Interviewer: The target is bacterial aminodeoxychorismate/anthranilate synthase component 2: MILVLDNYDSFVHNLARYVRLAGYETQVVRSDAIDADGVAALSPEALVLSPGPGTPANAGCCVELVRQFSDTLPILGVCLGHQAIVEAFGGRVVRTAEPLHGRTSLIRHDCGKLFAGAPSPLTVCRYHSLIAEAETLPDCLRATAWTDDGVVMAVEHRSRPIFGVQFHPEAILTEAGQLLIRNFCGAIREE

The starting nanobody, numbered sequentially along its chain, is: QVQLVESGGGLVQAGGSLRLSCAASGFTFSRYAFWWYRQAPGKEREWVAAISYSGSNTWYADSVKGRFTISRDNAKNTVYLQMNSLKPEDTAVYYCNVLLRRRGGFLRRYWGQGTQVTVSA

Co-folded model of the target and the binder:
Amino acid sequence: MILVLDNYDSFVHNLARYVRLAGYETQVVRSDAIDADGVAALSPEALVLSPGPGTPANAGCCVELVRQFSDTLPILGVCLGHQAIVEAFGGRVVRTAEPLHGRTSLIRHDCGKLFAGAPSPLTVCRYHSLIAEAETLPDCLRATAWTDDGVVMAVEHRSRPIFGVQFHPEAILTEAGQLLIRNFCGAIREE
Amino acid sequence: QVQLVESGGGLVQAGGSLRLSCAASGFTFSRYAFWWYRQAPGKEREWVAAISYSGSNTWYADSVKGRFTISRDNAKNTVYLQMNSLKPEDTAVYYCNVLLRRRGGFLRRYWGQGTQVTVSA
């Protein structure tokens, strides 16, 4: 079972559906209704951190869960969840000069792991006023996707199966969104 | 080829101590977190403790907090469960498990055979 932490996201169940289409059972739990001991007791196979309103401080326990489980479980963070990952590892999340609400952008990506088989450039849907600050991205994270003007649109931990995307793979306007979620499930460490 | 072998179970009086071991082979031990579960007769298997792959984080079920300690030795490919202040309610078969994915497969748990712990009143 993959645990989906809901940050009050209207479309969290579509994100969970994409995980189920990748062959995993899901449980959706509100991020302010669970803590680290509760997550450990559920014994999930991975964590998915949903989009949501506000800042990473409004993401319930997500920042702390990333800190505690980053060496235990695979983690995917989407939009607010991506920002929670950046903050958990000591990066900064800052306001963008131009907030985007329901608009698409082209992103270029590294064609690896999460983006395997996705076109580059890739059309993605965006709903955010906050971004990871590229200059303070911690050494343990690397940027894996960008807009033409240099906004970091995805990150990956260098040694752990931890991925963040600033865009919405669950949105209908995002090209190859199901492929990206399937690639996360396939990027979970093979032995 | 993934193999987990629990040992160290036995009969002990209430208030006593036991140390369980889980010897692992067939995969890269230091890359994975480990869990202890237990199953009492007629009950479902329940979670007891977990440890991160570095050993820096540990978690415990409320019923065992302050009494049980999970640890690991990456040099020996072994996970331990130190059980102190044992109660009759701790009587169960104890299992270790690891969460990993074999090539071409899904992420799943691999279990040992278990070791019996019996706590007499």

Designer: All structures and outcomes here are computed predictions, with nothing measured in a lab.

Interviewer: What does R101H in CDR3 do?

Designer: It ranks far worse than the start, with no reliable pose. The binder's Arg101 forms a salt bridge with the target's Glu190 and hydrogen-bonds to the backbone of Gly186, Ile188 and Glu191. Histidine, shorter and mostly neutral, probably cannot replace its side-chain bonds.

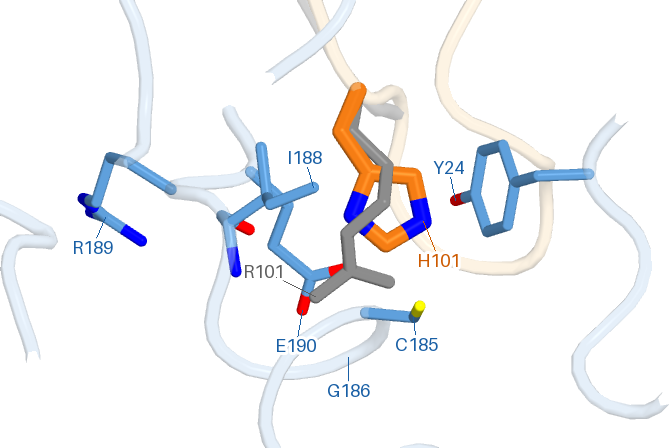
R101H near the target's Gly186, Ile188 and Glu190, with the old side chain gray, the new one orange and target residues blue. Each close-up shows one of several predicted models, with close polar atoms joined by dashes; the discussion ignores those that don't recur across predictions.

Interviewer: And G104F/R109N, in the same loop?

Designer: That pair is predicted to be severely damaging, and the binding mode becomes uncertain. Originally, Gly104's backbone bonds to the target's Glu190, and Arg109 reaches the backbone of the target's Ser43. Added bulk or lost reach could be responsible.

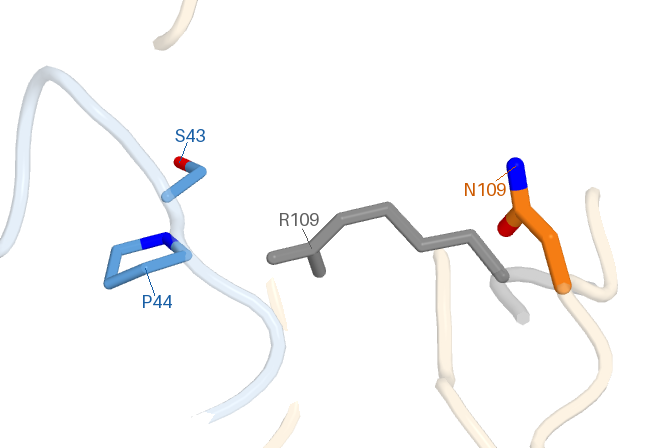
R109N, laid onto the earlier pose, near the target's Ser43 and Pro44.

Interviewer: How does L100F fare?

Designer: It ranks lower. In CDR3, Leu100 only grazes the target's Glu191, whereas phenylalanine rests against it. However, the binder's Gly104 loses its bond to Glu190 and Tyr53 leaves the target's Arg160, suggesting that the ring disturbs the fit elsewhere.

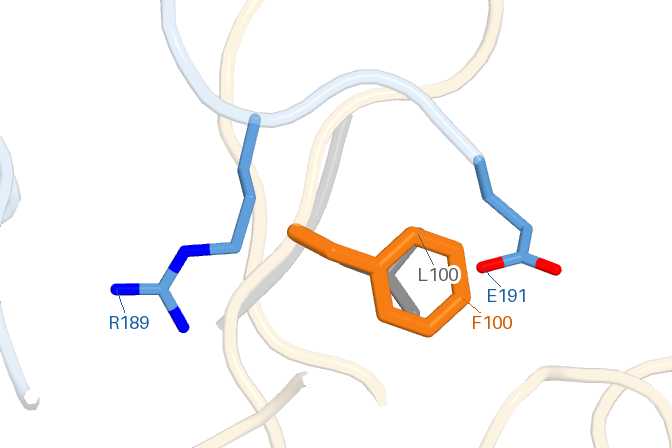
L100F beside the target's Arg189 and Glu191.

Interviewer: What about W59A in CDR2?

Designer: The mutant ranks much lower and has no dependable pose. Trp59 covers the target's helical Ala36, Ala40, Gln68 and Phe69, plus Thr72, and hydrogen-bonds to Gln68. A methyl group presumably leaves that largely nonpolar patch uncovered.

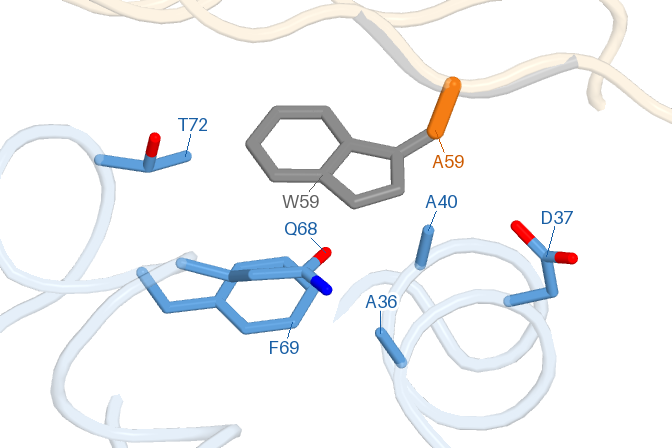
W59A, laid onto the earlier pose, facing the target's Ala36, Ala40, Gln68 and Phe69.

Interviewer: And Y32L in CDR1?

Designer: It ranks far worse, without a trustworthy placement. Tyr32 lies against the target's terminal Glu191 and hydrogen-bonds to it. Leucine lacks both the ring and the hydroxyl, and either may matter.

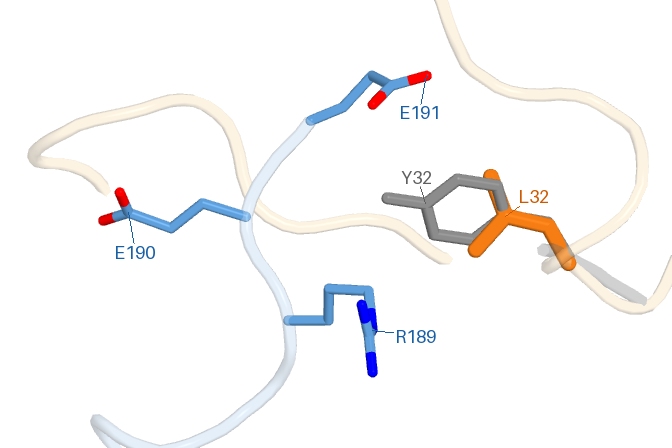
Y32L near the target's Glu190 and Glu191.

Interviewer: What happens with Y53P in CDR2?

Designer: This change is predicted to be advantageous and gives a new running best. Tyr53 bonds to the target's Arg160 and, backbone to backbone, to Asp71. Proline gives up those bonds and nestles against the target's Asp71 and Thr72.

The binder's Ser52 leaves Asp71 and Trp59 leaves Thr72, but Trp35 gains hydrogen bonds to the target's Ser43 and Ala40 backbone, and Trp47 meets Asp37. A stiffer loop may seat the framework better.

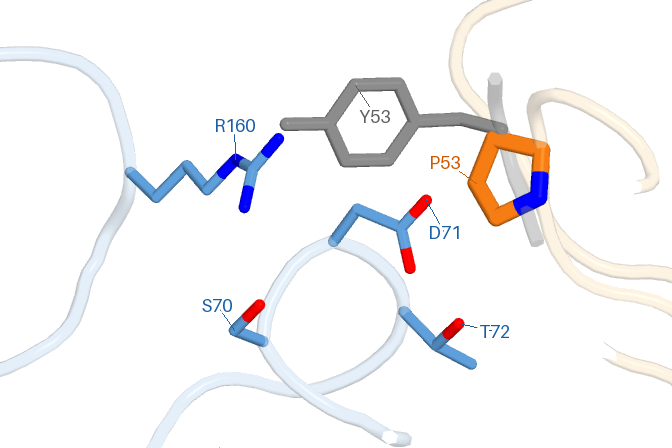
Y53P beside the target's Asp71, Thr72 and Arg160.

Interviewer: With proline kept, how does A33S/L107V compare?

Designer: It is predicted to be tolerated, ranking about level, and is not kept. In CDR1, Ser33 retains alanine's contact with the target's Thr72 and adds a hydrogen bond. In CDR3, Val107 touches the target's Glu45 and Ile188, as leucine does. The binder's Thr28 and Tyr32 lose contacts with Glu191, perhaps offsetting any gain.

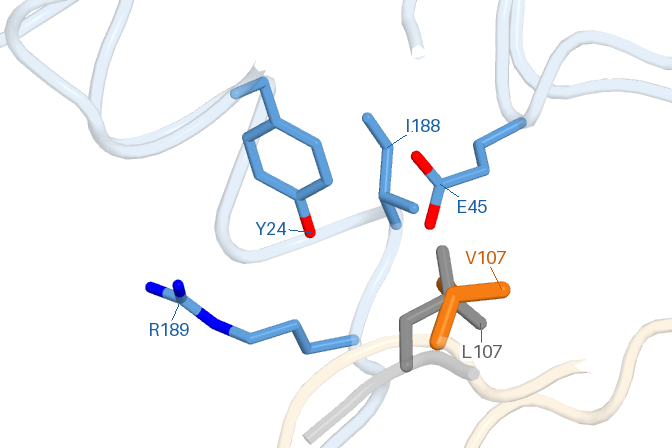
L107V near the target's Glu45 and Ile188.

Interviewer: And L100I/G105R in CDR3?

Designer: The pair ranks higher and becomes the running best. Neither position touches the target consistently, before or after, so the contacts do not explain the gain, and neither change can take the credit alone.

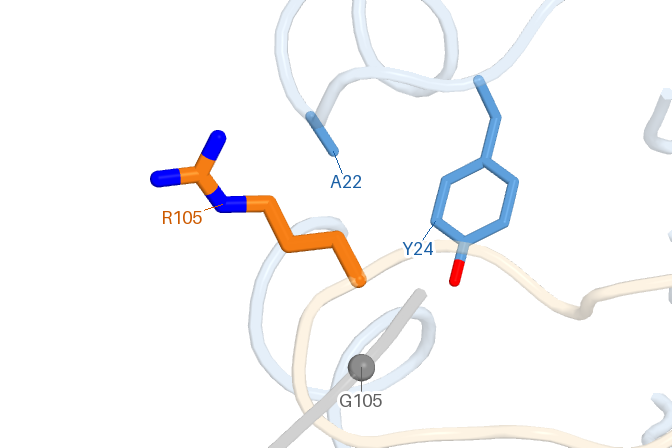
G105R near the target's Ala22 and Tyr24, with the old binder laid onto the new pose.

Interviewer: What does Y32R bring?

Designer: A lower rank. By now Tyr32 only brushes the target's Glu190 and Glu191, while arginine forms a salt bridge with Glu191, so contacts alone would suggest otherwise. Given the leucine result, tyrosine may help shape the binder's own loops.

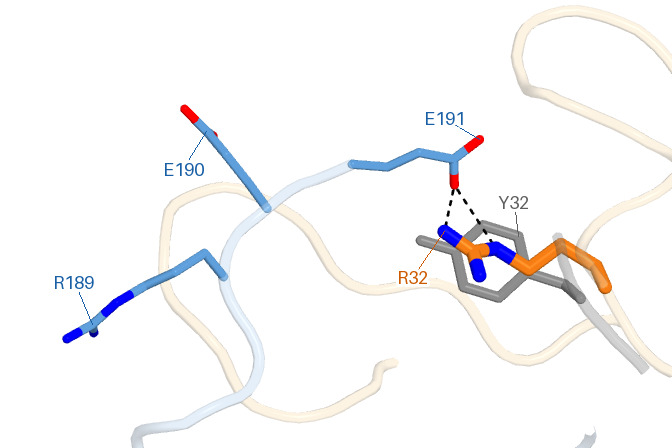
Y32R beside the target's Glu190 and Glu191.

Interviewer: How about S54T in CDR2?

Designer: It ranks essentially the same and is left out. Both small hydroxyl side chains make only glancing contact with the target's Asp71. The binder's Arg101 picks up the target's Pro74, without evident benefit.

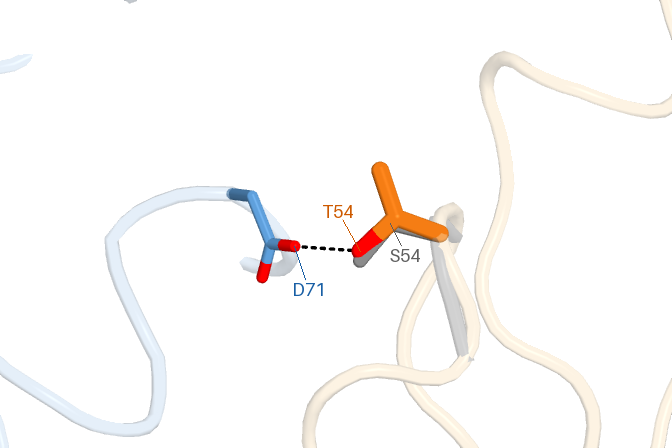
S54T next to the target's Asp71.

Interviewer: And L107S in CDR3?

Designer: This mutant ranks far better and takes over as the running best. Leu107 presses against the target's Glu45 and Ile188, whereas serine scarcely reaches them, and the binder's Arg103 gains a backbone-to-backbone bond with the target's Arg189. A small polar residue may suit the charged neighbor and let the loop settle. That would fit valine, still hydrophobic and still in contact, bringing no gain in its paired mutant.

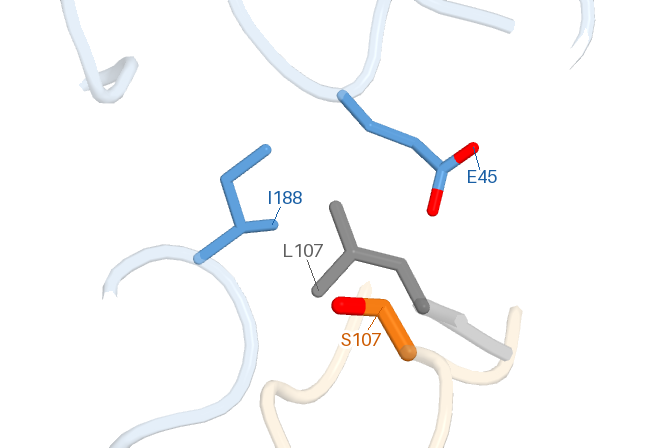
L107S near the target's Glu45 and Ile188.

Interviewer: Where does S52D/R109K land?

Designer: It ranks below the running best. In CDR2, Ser52 lightly touches the target's Asp71 and Thr72, and aspartate puts a negative charge close to Asp71. Lys109, meanwhile, loses arginine's bond to the target's Ser43 backbone. Either the repulsion or the lost bond could account for it.

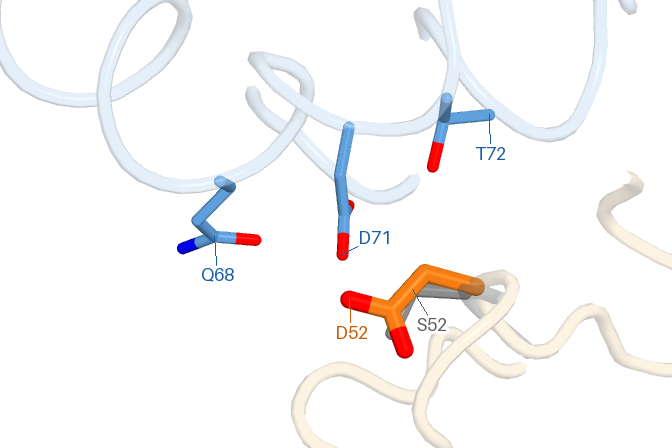
S52D near the target's Asp71 and Thr72.

Interviewer: What about R101W?

Designer: The prediction is that it is strongly damaging. Arg101 now lies against the target's Ile188, and tryptophan extends that contact to Thr72 and Pro74. The binder's Ser107 gains a bond to the target's Glu45, while Ser54 loses one to Asp71. Since histidine also fares badly, this position seems to prefer a long, flexible, positive side chain near the target's acidic tail.

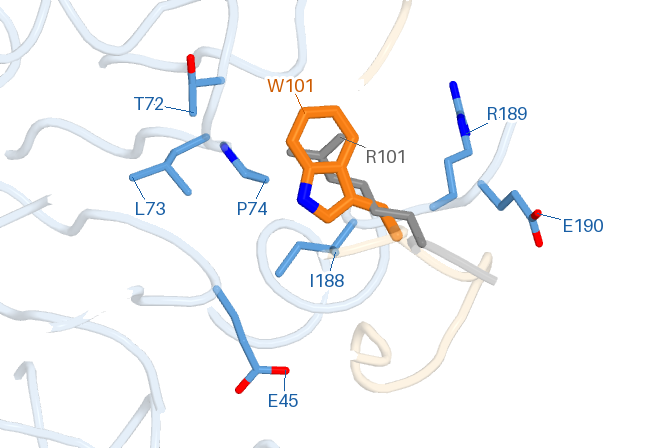
R101W among the target's Thr72, Pro74 and Ile188.

Interviewer: And W59N?

Designer: It ranks far lower, with no convincing pose. Trp59 here spans the target's Ala36, Asp37, Ala40, Gln68 and Phe69, still bonding to Gln68. Asparagine can donate a hydrogen bond but, like alanine, lacks the broad ring, which is probably what this patch needs.

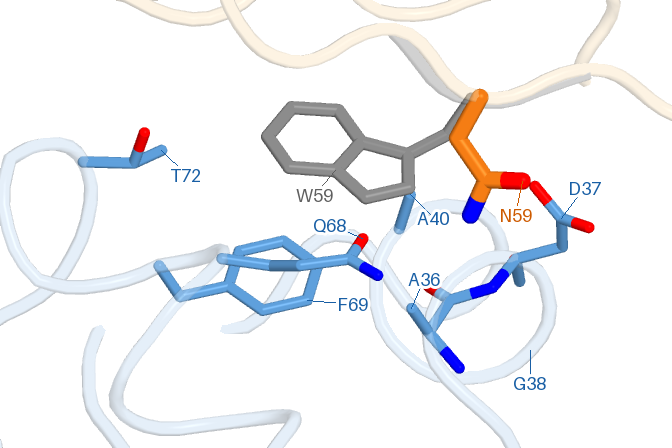
W59N, laid onto the earlier pose, facing the target's Ala36, Ala40, Gln68 and Phe69.

Interviewer: How does A50K/G104I do?

Designer: It ranks much worse, and the binder docks differently. Ala50 in CDR2 just skims the target's Ala40, as Gly104 does Arg189. In the new pose, Lys50 bonds to the target's Tyr24 and the backbone of Cys185, Gly186 and Ile188, while Ile104 sits against Ala40, Pro44, Phe69 and Leu73 and bonds to Ser43. Either larger residue may be too bulky for the earlier arrangement.

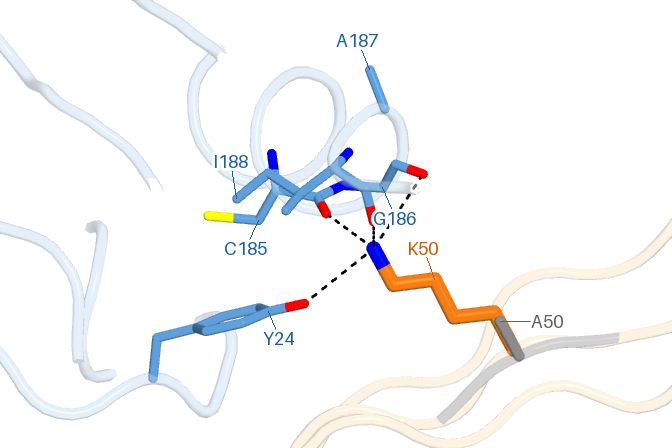
A50K near the target's Tyr24, Cys185, Gly186 and Ile188, with the old binder laid onto the new pose.

Interviewer: And R109A?

Designer: It ranks worse, also with an altered pose. Arginine's bond to the target's Ser43 backbone disappears, and Ala109 meets the target's Pro121 instead. This lone change suggests that Arg109 helps orient the binder, consistent with the paired asparagine and lysine mutants.

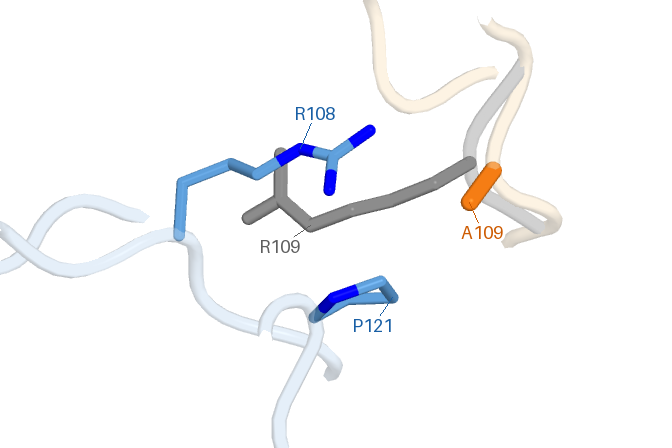
R109A near the target's Arg108 and Pro121, with the old binder laid onto the new pose.

Interviewer: Which design comes out best overall?

Designer: The one carrying Y53P/L100I/G105R/L107S, which ranks far above the start and has a confidently predicted interface: QVQLVESGGGLVQAGGSLRLSCAASGFTFSRYAFWWYRQAPGKEREWVAAISPSGSNTWYADSVKGRFTISRDNAKNTVYLQMNSLKPEDTAVYYCNVLIRRRGRFSRRYWGQGTQVTVSA

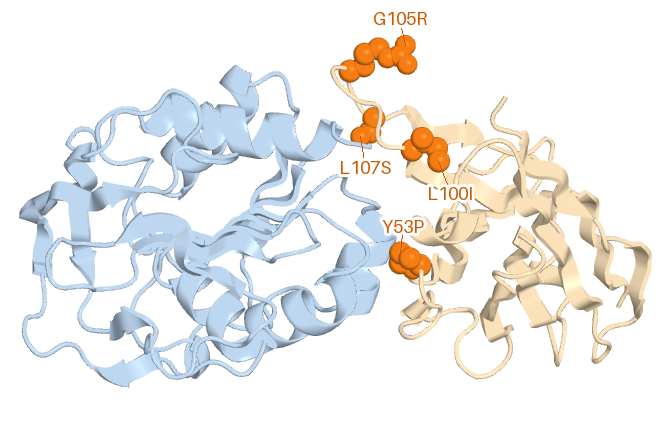
The final complex, with the target pale blue, the binder pale orange and the changed side chains as orange spheres.

Interviewer: So what does this target want from a binder?

Designer: The predictions favor tryptophan at binder position 59, covering the target's helical patch around Ala36, Ala40, Gln68 and Phe69. Beside it, the binder's Trp35, Tyr37, Trp47 and Lys65 engage the target from Asp37 to Ser43, though their importance is untested.

They also favor arginine at 101 against the target's Ile188, arginine at 109 reaching the Ser43 backbone, proline at 53 against Asp71 and Thr72, and a small polar residue at 107 near Glu45. Tyr32 is worth keeping, and Ile100 and Arg105 are supported as a pair.

They disfavor shrinking binder residues 59 or 109 and putting aromatic rings at 100 or 101. Bulk at 50 or 104 and a negative charge at 52 are suspect, though seen only in pairs. Extra contacts alone are a poor guide here, since several mutants gain them and still rank lower.